Researcher: The target is the Lar-like restriction alleviation protein: MPKPKLRKAGRELVEKYGSLSAAPDEALAAVTKRCNGPCRKRKPLSEFHRYSGRSVDGFRAVCKQCRREAERERQRVKRKPAQEETE
The starting antibody Fv, numbered sequentially along each chain, is: VH: QVQLQQPGAELVKPGASVKVSCKASGYTFDDYTMYWVKQRPGQGLEWIGRIIPVYDIINYNQKFKGKATLTVDKSSSTAYMQLSSLTSEDSAVYYCAISLFVGPNIINYWGQGTSVTVSS VL: DIVMTQSQKFMSTSVGDRVSVTCKASQNIGGYLAWYQQKPGQSPKALIYSASTRYSGVPDRFTGSGSGTDFTLTISNVQSEDLAEYFCQQYYEPPRTFGAGTKLELK

Backbone model:
Amino acid sequence: MPKPKLRKAGRELVEKYGSLSAAPDEALAAVTKRCNGPCRKRKPLSEFHRYSGRSVDGFRAVCKQCRREAERERQRVKRKPAQEETE
Amino acid sequence: QVQLQQPGAELVKPGASVKVSCKASGYTFDDYTMYWVKQRPGQGLEWIGRIIPVYDIINYNQKFKGKATLTVDKSSSTAYMQLSSLTSEDSAVYYCAISLFVGPNIINYWGQGTSVTVSS
Amino acid sequence: DIVMTQSQKFMSTSVGDRVSVTCKASQNIGGYLAWYQQKPGQSPKALIYSASTRYSGVPDRFTGSGSGTDFTLTISNVQSEDLAEYFCQQYYEPPRTFGAGTKLELK
Repeated sequence: MPKPKLRKAGRELVEKYGSLSAAPDEALAAVTKRCNGPCRKRKPLSEFHRYSGRSVDGFRAVCKQCRREAERERQRVKRKPAQEETE
Repeated sequence: QVQLQQPGAELVKPGASVKVSCKASGYTFDDYTMYWVKQRPGQGLEWIGRIIPVYDIINYNQKFKGKATLTVDKSSSTAYMQLSSLTSEDSAVYYCAISLFVGPNIINYWGQGTSVTVSS
Repeated sequence: DIVMTQSQKFMSTSVGDRVSVTCKASQNIGGYLAWYQQKPGQSPKALIYSASTRYSGVPDRFTGSGSGTDFTLTISNVQSEDLAEYFCQQYYEPPRTFGAGTKLELK
């Protein structure tokens, strides 16, 4: 399995806590990663949900904001009239 | 199947050193963090140190610096703990144990333990 | 170092009872607490992490509660196989430290 990149702040947390996801929430602000969602922005790990499934770092790949926006769009589509059936 | 194979017992003299092995199998070595834990009879557990193979990191509880030395041979998936300058306080059961590296690092799998007895 | 205190070394109980094992941290550790079970002659086994989350395969009668400094492992409807020693462990701040244990014994 390829080794994930570990910047200085991330390496310090791993050395202290054993893993990034084992670090307390207040420590996570010091480490960033790029969101794989629509925003593509580099954000602190505190902006990603912890995740027990397959991951390279123990966090979701898509940030909290992008996940909230996706949920709003799913809810909007559910309430929208069936206008697209006339196409 | 995950297995952590340790020797059952080591009898050693005061002032000597002992090297306890932990041979891992049944999992991808780099996916797990390994811990060494000391337990004296009727006592609680003490974390000695940990090995994070994916980043070649070894950390120690400060209490055990100078007493314990942890090493790893990735090619054989075997870790070692050396205890130096042995005294009766070092008589204990020593476990190697692992947790997934990704996650909260709560120990999932334990070796059977190695009973180290320091006798005069 | 964070000291984890289990004030009771031994607790007597009967099958079917409810028993609570307590653990006190010397400082606020949030919810970064685990519980382990160890039966005689065996290695420890993880029961609970994050103060209240059971590991897969751990029976519902084991309940973890608390946060901050005061934590409780409650065993409802105690079974004979639950007679063991129970340890708490903090993982908030290195070094990770354990309580001295509480032995649950049959009356």

Modeller: All structures and binding effects here come from computation rather than measurement.

Researcher: The first trial puts asparagine in place of Asp31 and serine in place of Thr33 in heavy CDR1. The old residues graze target Met1 and Gly18, respectively. What happens?

Modeller: The pair is disfavored by the calculation. No reliable binding arrangement emerges, and such faint original contacts don't explain why.

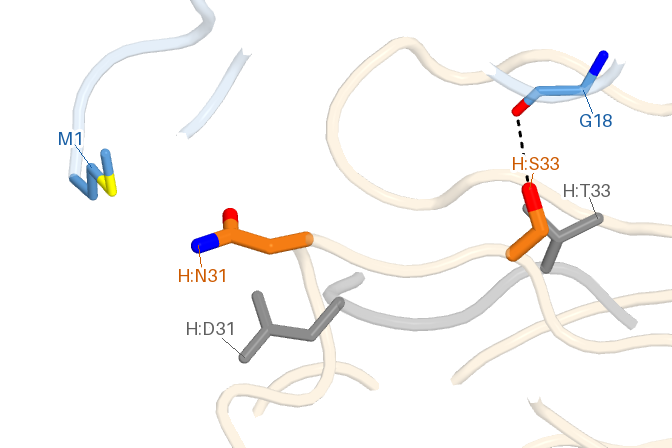
Serine in place of heavy Thr33 and asparagine in place of heavy Asp31, with target Met1 and Gly18; old side chains are gray, new ones orange and target residues blue. These views use one predicted model apiece and draw its polar contacts as dashes; the text goes by what most predictions agree on, which may be fewer bonds.

Researcher: What about threonine in place of Ile52 and isoleucine in place of Val54 in heavy CDR2, with methionine in place of Phe101 and tryptophan in place of Val102 in heavy CDR3? On the target, Ile52 touches Gly18, Val54 Lys3, Phe101 Val14 and Ser19, and Val102 Asp57.

Modeller: Predicted affinity is higher, and this becomes the parent sequence. Thr52 hydrogen-bonds to the target's Gly18 backbone, Ile54 meets its Pro4, and Met101 lies against its Ser19. Trp102 covers target Gly53 and Arg54, bonding to the Gly53 backbone, while heavy Asp31 gains a salt bridge to Arg54. Glycines leave backbone accessible, which may suit both the hydroxyl and the broad ring, though no change is isolated.

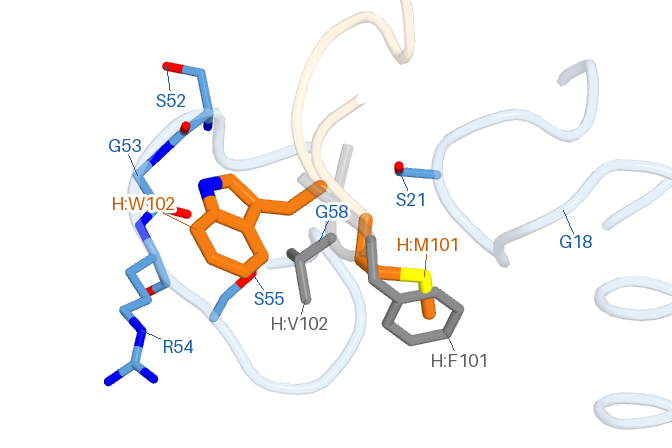
Tryptophan in place of heavy Val102 and methionine in place of heavy Phe101, with target Gly18, Ser21, Gly53 and Arg54.

Researcher: Suppose the heavy chain takes glutamate in place of Asp31, leucine in place of Thr52 and, also in CDR2, valine in place of Asn59. These positions hold the salt bridge to target Arg54 and hydrogen bonds to its Gly18 and Glu15 backbones.

Modeller: That comes out behind in the prediction, with no dependable placement. Leucine and valine lack hydrogen-bonding side chains and glutamate moves the charge outward, so several polar contacts may suffer together.

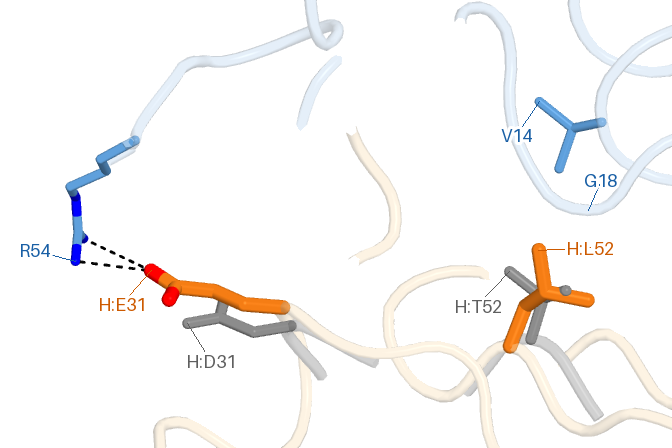
Leucine in place of heavy Thr52 and glutamate in place of heavy Asp31, with target Val14, Gly18 and Arg54.

Researcher: And valine in place of heavy Asn59 with proline in place of Asn105 in heavy CDR3? Asn59 bonds to the target's Glu15 backbone; Asn105 bonds to its Ser19 and touches Ala22.

Modeller: The calculation favors the pair, and both carry forward. Val59 rests against target Glu15, and Pro105 keeps the Ala22 contact. Nonpolar contact apparently suffices here, and proline may stiffen the loop. Valine alone therefore seems an unlikely cause of the previous loss.

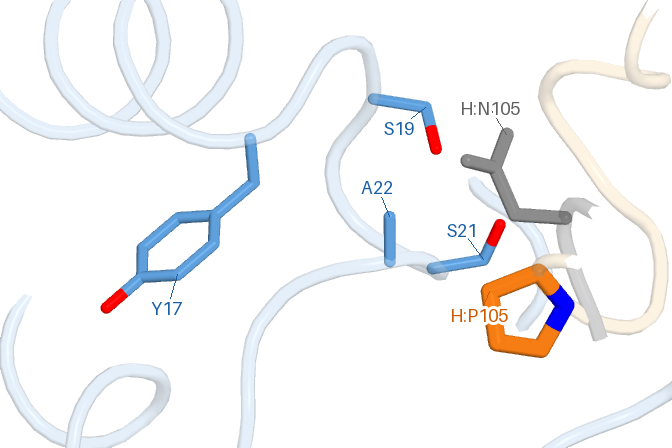
Proline in place of heavy Asn105, with target Tyr17, Ser19, Ser21 and Ala22.

Researcher: Next is asparagine in place of heavy Asp31, now without a steady contact, and serine in place of Gly103 in heavy CDR3, whose backbone bonds to target Ser21.

Modeller: Predicted affinity is lower. Ser103 keeps that bond and Asn31 makes no lasting contact, so the contacts leave this unexplained. The loop may prefer glycine's flexibility, or the lost charge may matter.

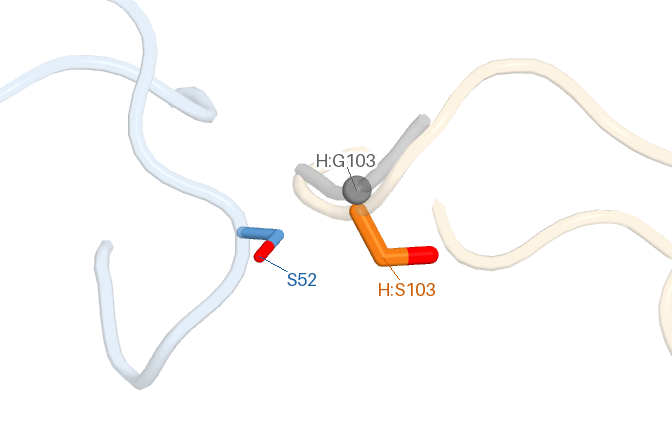
Serine in place of heavy Gly103, with target Ser52.

Researcher: How about glutamine in place of Tyr55 in heavy CDR2 and leucine in place of heavy Trp102? The tyrosine lies against target Leu6 and Val14, the tryptophan against Arg54 and Ser55.

Modeller: The variant falls far behind in the prediction and cannot be placed reliably. Both changes remove broad aromatic surfaces, and polar glutamine probably suits the target's hydrophobic patch poorly.

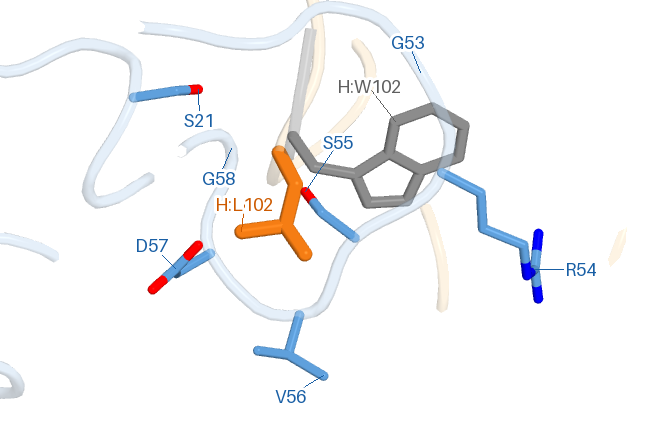
Leucine in place of heavy Trp102, overlaid on the parent's pose, with target Gly53, Arg54 and Ser55.

Researcher: Take isoleucine in place of both heavy Thr33 and Thr52, plus arginine in place of Tyr32 in light CDR1. Thr33 bonds to the target's Gly18 backbone, Thr52 brushes Val14 and Gly18, and Tyr32 touches Pro24 and bonds to the Asp25 backbone.

Modeller: The calculation disfavors it. Both isoleucines touch target Gly18 but cannot bond to it. Arg32 bonds to the target's Ala22 backbone, and light Tyr92 loses target Pro24 and Glu26. Extra bulk around Gly18 may contribute.

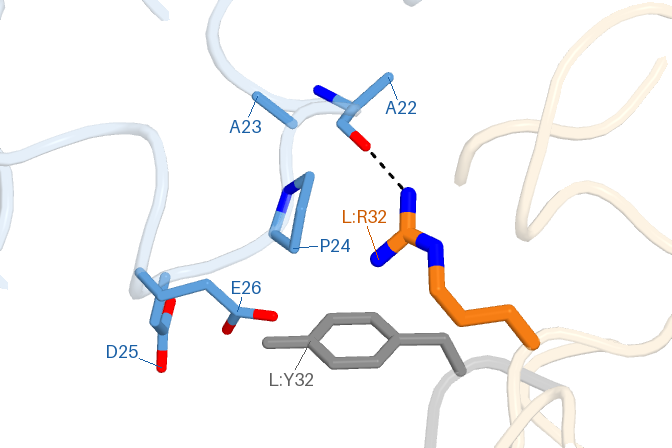
Arginine in place of light Tyr32, with target Ala22, Pro24, Asp25 and Glu26.

Researcher: Another heavy-chain trial has glutamine in place of Thr52, aspartate in place of Tyr55, serine in place of Asp56 and arginine in place of Pro105. On the target, Thr52 grazes Val14 and Gly18, Tyr55 covers Leu6 and Val14, Asp56 in CDR2 pairs with Lys3, and Pro105 touches Ala22.

Modeller: Predicted affinity is much lower, and the binding arrangement is uncertain. Putting charges against nonpolar residues while removing a salt bridge is plausibly costly, though the blame can't be divided.

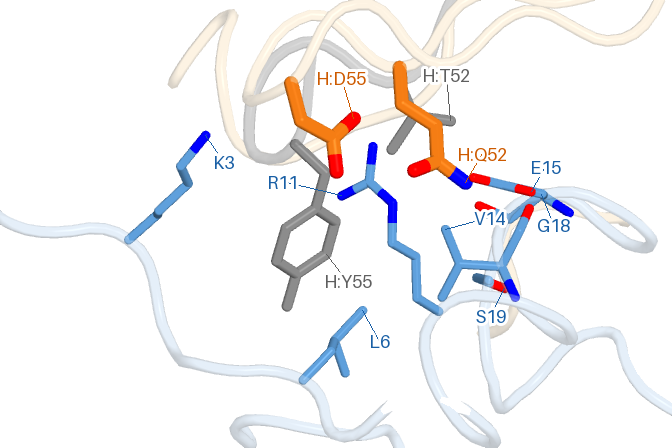
Aspartate in place of heavy Tyr55 and glutamine in place of heavy Thr52, overlaid on the parent's pose, with target Leu6, Val14 and Gly18.

Researcher: What of tyrosine in place of heavy Ile54, serine in place of heavy Asp56 and arginine in place of Tyr92 in light CDR3? Ile54 touches target Pro4, Asp56 pairs with Lys3, and Tyr92 touches Pro24 and bonds to Glu26.

Modeller: This comes out behind in the prediction. Arg92 forms a salt bridge with target Glu26, but Ser56 has no steady partner. Tyr54 and heavy Tyr55 engage target Arg7, and Tyr55 leaves Leu6. The new contacts seemingly don't repay the lost ones.

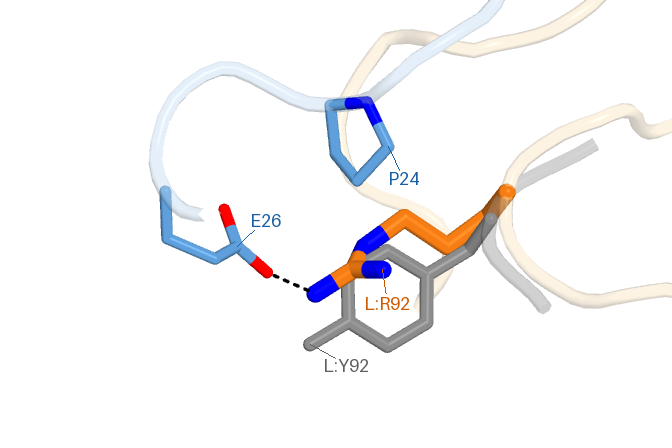
Arginine in place of light Tyr92, with target Pro24 and Glu26.

Researcher: Consider leucine in place of heavy Met101 with arginine in place of light Tyr32. Met101 touches target Ser19 and bonds through its backbone to Ser19 and Ser21; Tyr32 contacts target Pro24 and Asp25.

Modeller: The calculation strongly disfavors them. Leu101 shifts to target Val14 and Leu20, while Arg32 bonds to the target backbone from Ser21 to Ala23. Light Tyr92 again loses target Pro24 and Glu26. Branched leucine may fit less easily than flexible methionine.

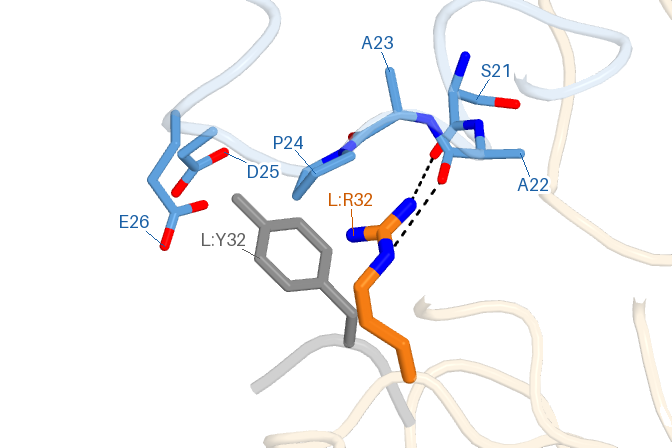
Arginine in place of light Tyr32, with target Ser21 through Glu26.

Researcher: And arginine in place of light Tyr32 with isoleucine in place of light Tyr92? Both tyrosines touch target Pro24, bonding to Asp25 and Glu26, respectively.

Modeller: Predicted affinity is higher, giving a new parent sequence. Arg32 lies against target Tyr17 and bonds to the Ala22 backbone, while Ile92 only skims target Lys16 and Tyr17. Arginine may work better beside a smaller residue at 92, although its earlier trials also carried heavy-chain changes.

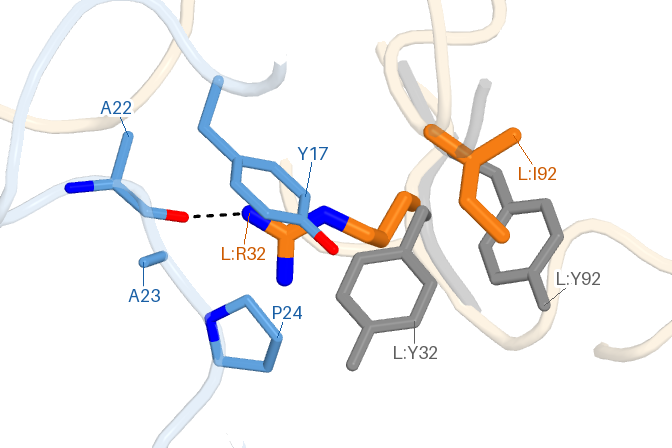
Arginine in place of light Tyr32 and isoleucine in place of light Tyr92, the old binder overlaid on the new pose, with target Tyr17, Ala22 and Pro24.

Researcher: Next come isoleucine in place of heavy Met101, aspartate in place of heavy Trp102 and lysine in place of Pro94 in light CDR3. The old residues touch target Ser19, Gly53 with Arg54, and Lys16, respectively.

Modeller: Predicted affinity drops sharply, with no trustworthy placement. Aspartate cannot cover what tryptophan does, and the new lysine may repel target Lys16.

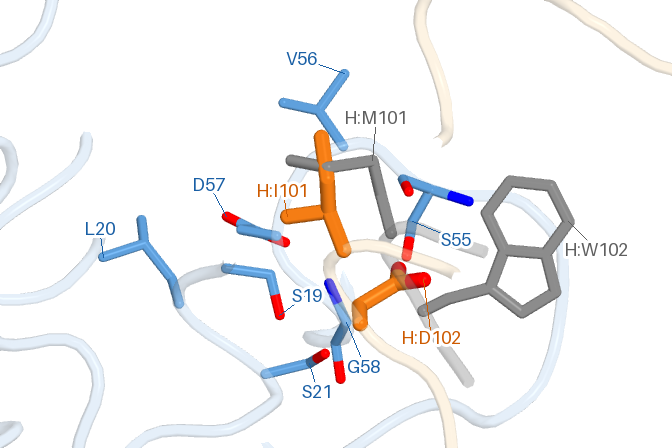
Aspartate in place of heavy Trp102 and isoleucine in place of heavy Met101, overlaid on the parent's pose, with target Ser19, Ser55 and Asp57.

Researcher: In light CDR3, what about phenylalanine in place of Tyr91 and glutamine in place of Arg96? Tyr91 has no steady contact, and Arg96 grazes target Tyr17.

Modeller: They come out ahead in the prediction and are kept. Both merely brush target Tyr17, though light Arg32 gains target Pro24. These contacts explain little; removing a positive charge near target Lys16 may help.

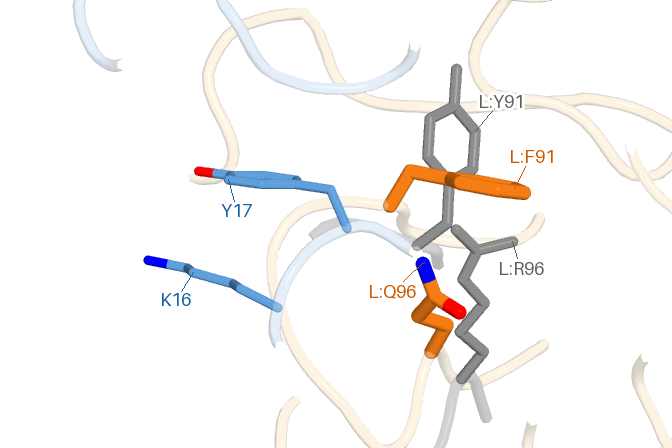
Glutamine in place of light Arg96 and phenylalanine in place of light Tyr91, with target Lys16 and Tyr17.

Researcher: Suppose we have tyrosine in place of both heavy Met101, which touches target Ser19, and light Ile92, which skims target Lys16 and Tyr17.

Modeller: The pair is disfavored by the calculation. Tyr101 adds backbone bonds to target Ser19 and Ser21, Tyr92 remains peripheral, and heavy Ile54 loses target Val56. The rings may be too bulky for this arrangement.

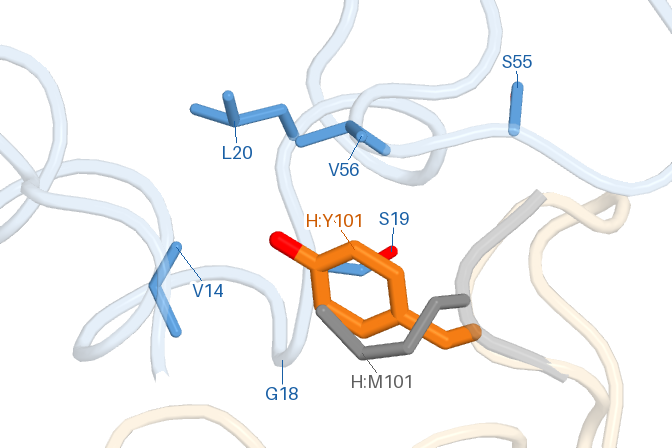
Tyrosine in place of heavy Met101, with target Val14, Ser19 and Val56.

Researcher: How about valine in place of both heavy Thr33 and light Arg32, with aspartate in place of light Ile92? Thr33 bonds to target Gly18, Arg32 contacts Tyr17, Ala22 and Pro24, and Ile92 brushes Lys16 and Tyr17.

Modeller: This is favored by the calculation and becomes the parent sequence. Val33 touches target Gly18 and Val32 target Pro24, so neither old hydrogen bond seems essential. Heavy Arg50 regains a bond to the target's Lys16 backbone. Asp92 makes little contact, but its charge may complement that lysine.

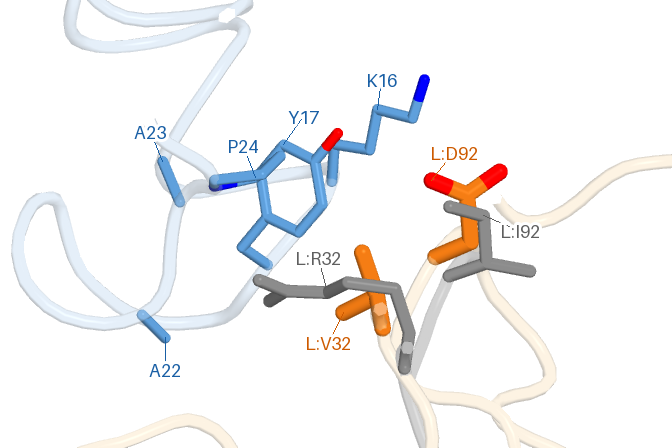
Valine in place of light Arg32 and aspartate in place of light Ile92, with target Lys16, Tyr17 and Pro24.

Researcher: What about isoleucine in place of heavy Thr52, asparagine in place of heavy Val59 and tyrosine in place of light Phe91? Thr52 touches target Val14 and bonds to the Gly18 backbone, Val59 touches Glu15, and Phe91 grazes Tyr17.

Modeller: Predicted affinity is far lower. Asn59 bonds to target Glu15 and Tyr91 stays marginal. Ile52 loses the bond to target Gly18, and heavy Val33 loses its contact there, suggesting a poorer fit around that glycine.

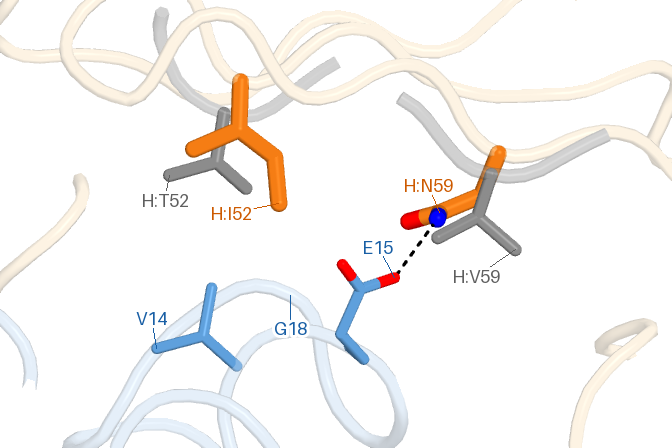
Isoleucine in place of heavy Thr52 and asparagine in place of heavy Val59, with target Val14, Glu15 and Gly18.

Researcher: Which design is best overall?

Modeller: The one that introduces heavy Val33 with light Val32 and Asp92. It comes out far ahead of the start in the prediction, with a confidently modelled interface: VH: QVQLQQPGAELVKPGASVKVSCKASGYTFDDYVMYWVKQRPGQGLEWIGRITPIYDIIVYNQKFKGKATLTVDKSSSTAYMQLSSLTSEDSAVYYCAISLMWGPPIINYWGQGTSVTVSS VL: DIVMTQSQKFMSTSVGDRVSVTCKASQNIGGVLAWYQQKPGQSPKALIYSASTRYSGVPDRFTGSGSGTDFTLTISNVQSEDLAEYFCQQFDEPPQTFGAGTKLELK

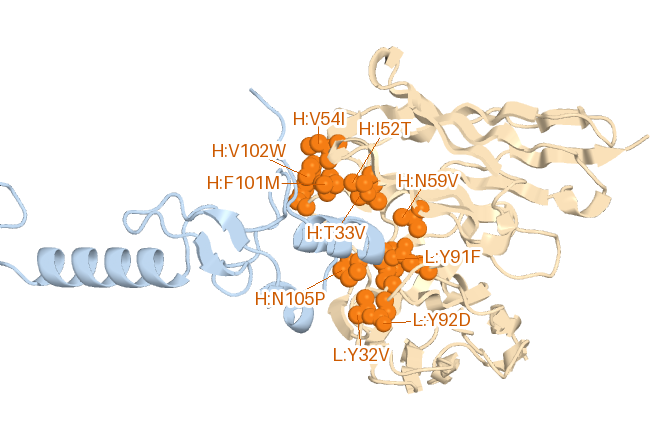
The final complex, with the target pale blue, the binder pale orange and side chains that differ from the start as orange spheres.

Researcher: What does this target want from a binder?

Modeller: The predictions favor a close fit to its stretch from Val14 to Ser21, mostly through the heavy chain. Heavy Arg50 and Thr52 bond to the target backbone, compact Val33 sits by target Gly18, and Ile54, Tyr55, Ile57 and Val59 offer hydrophobic surface to target Pro4, Leu6, Val14 and Glu15. In heavy CDR3, they favor flexible Met101, broad Trp102 against target Gly53 to Ser55, Gly103 by target Ser21 and Pro105 by target Ala22. Heavy Asp31 supplies a negative charge for target Arg54.

On the light chain, they favor small, nonpolar Val32 against target Pro24, and neutral or acidic residues near target Lys16. They disfavor losing the rings at heavy 55 and 102, adding bulk around target Gly18, and branched or aromatic residues at heavy 101. Since the changes come in groups, these individual preferences remain inferences.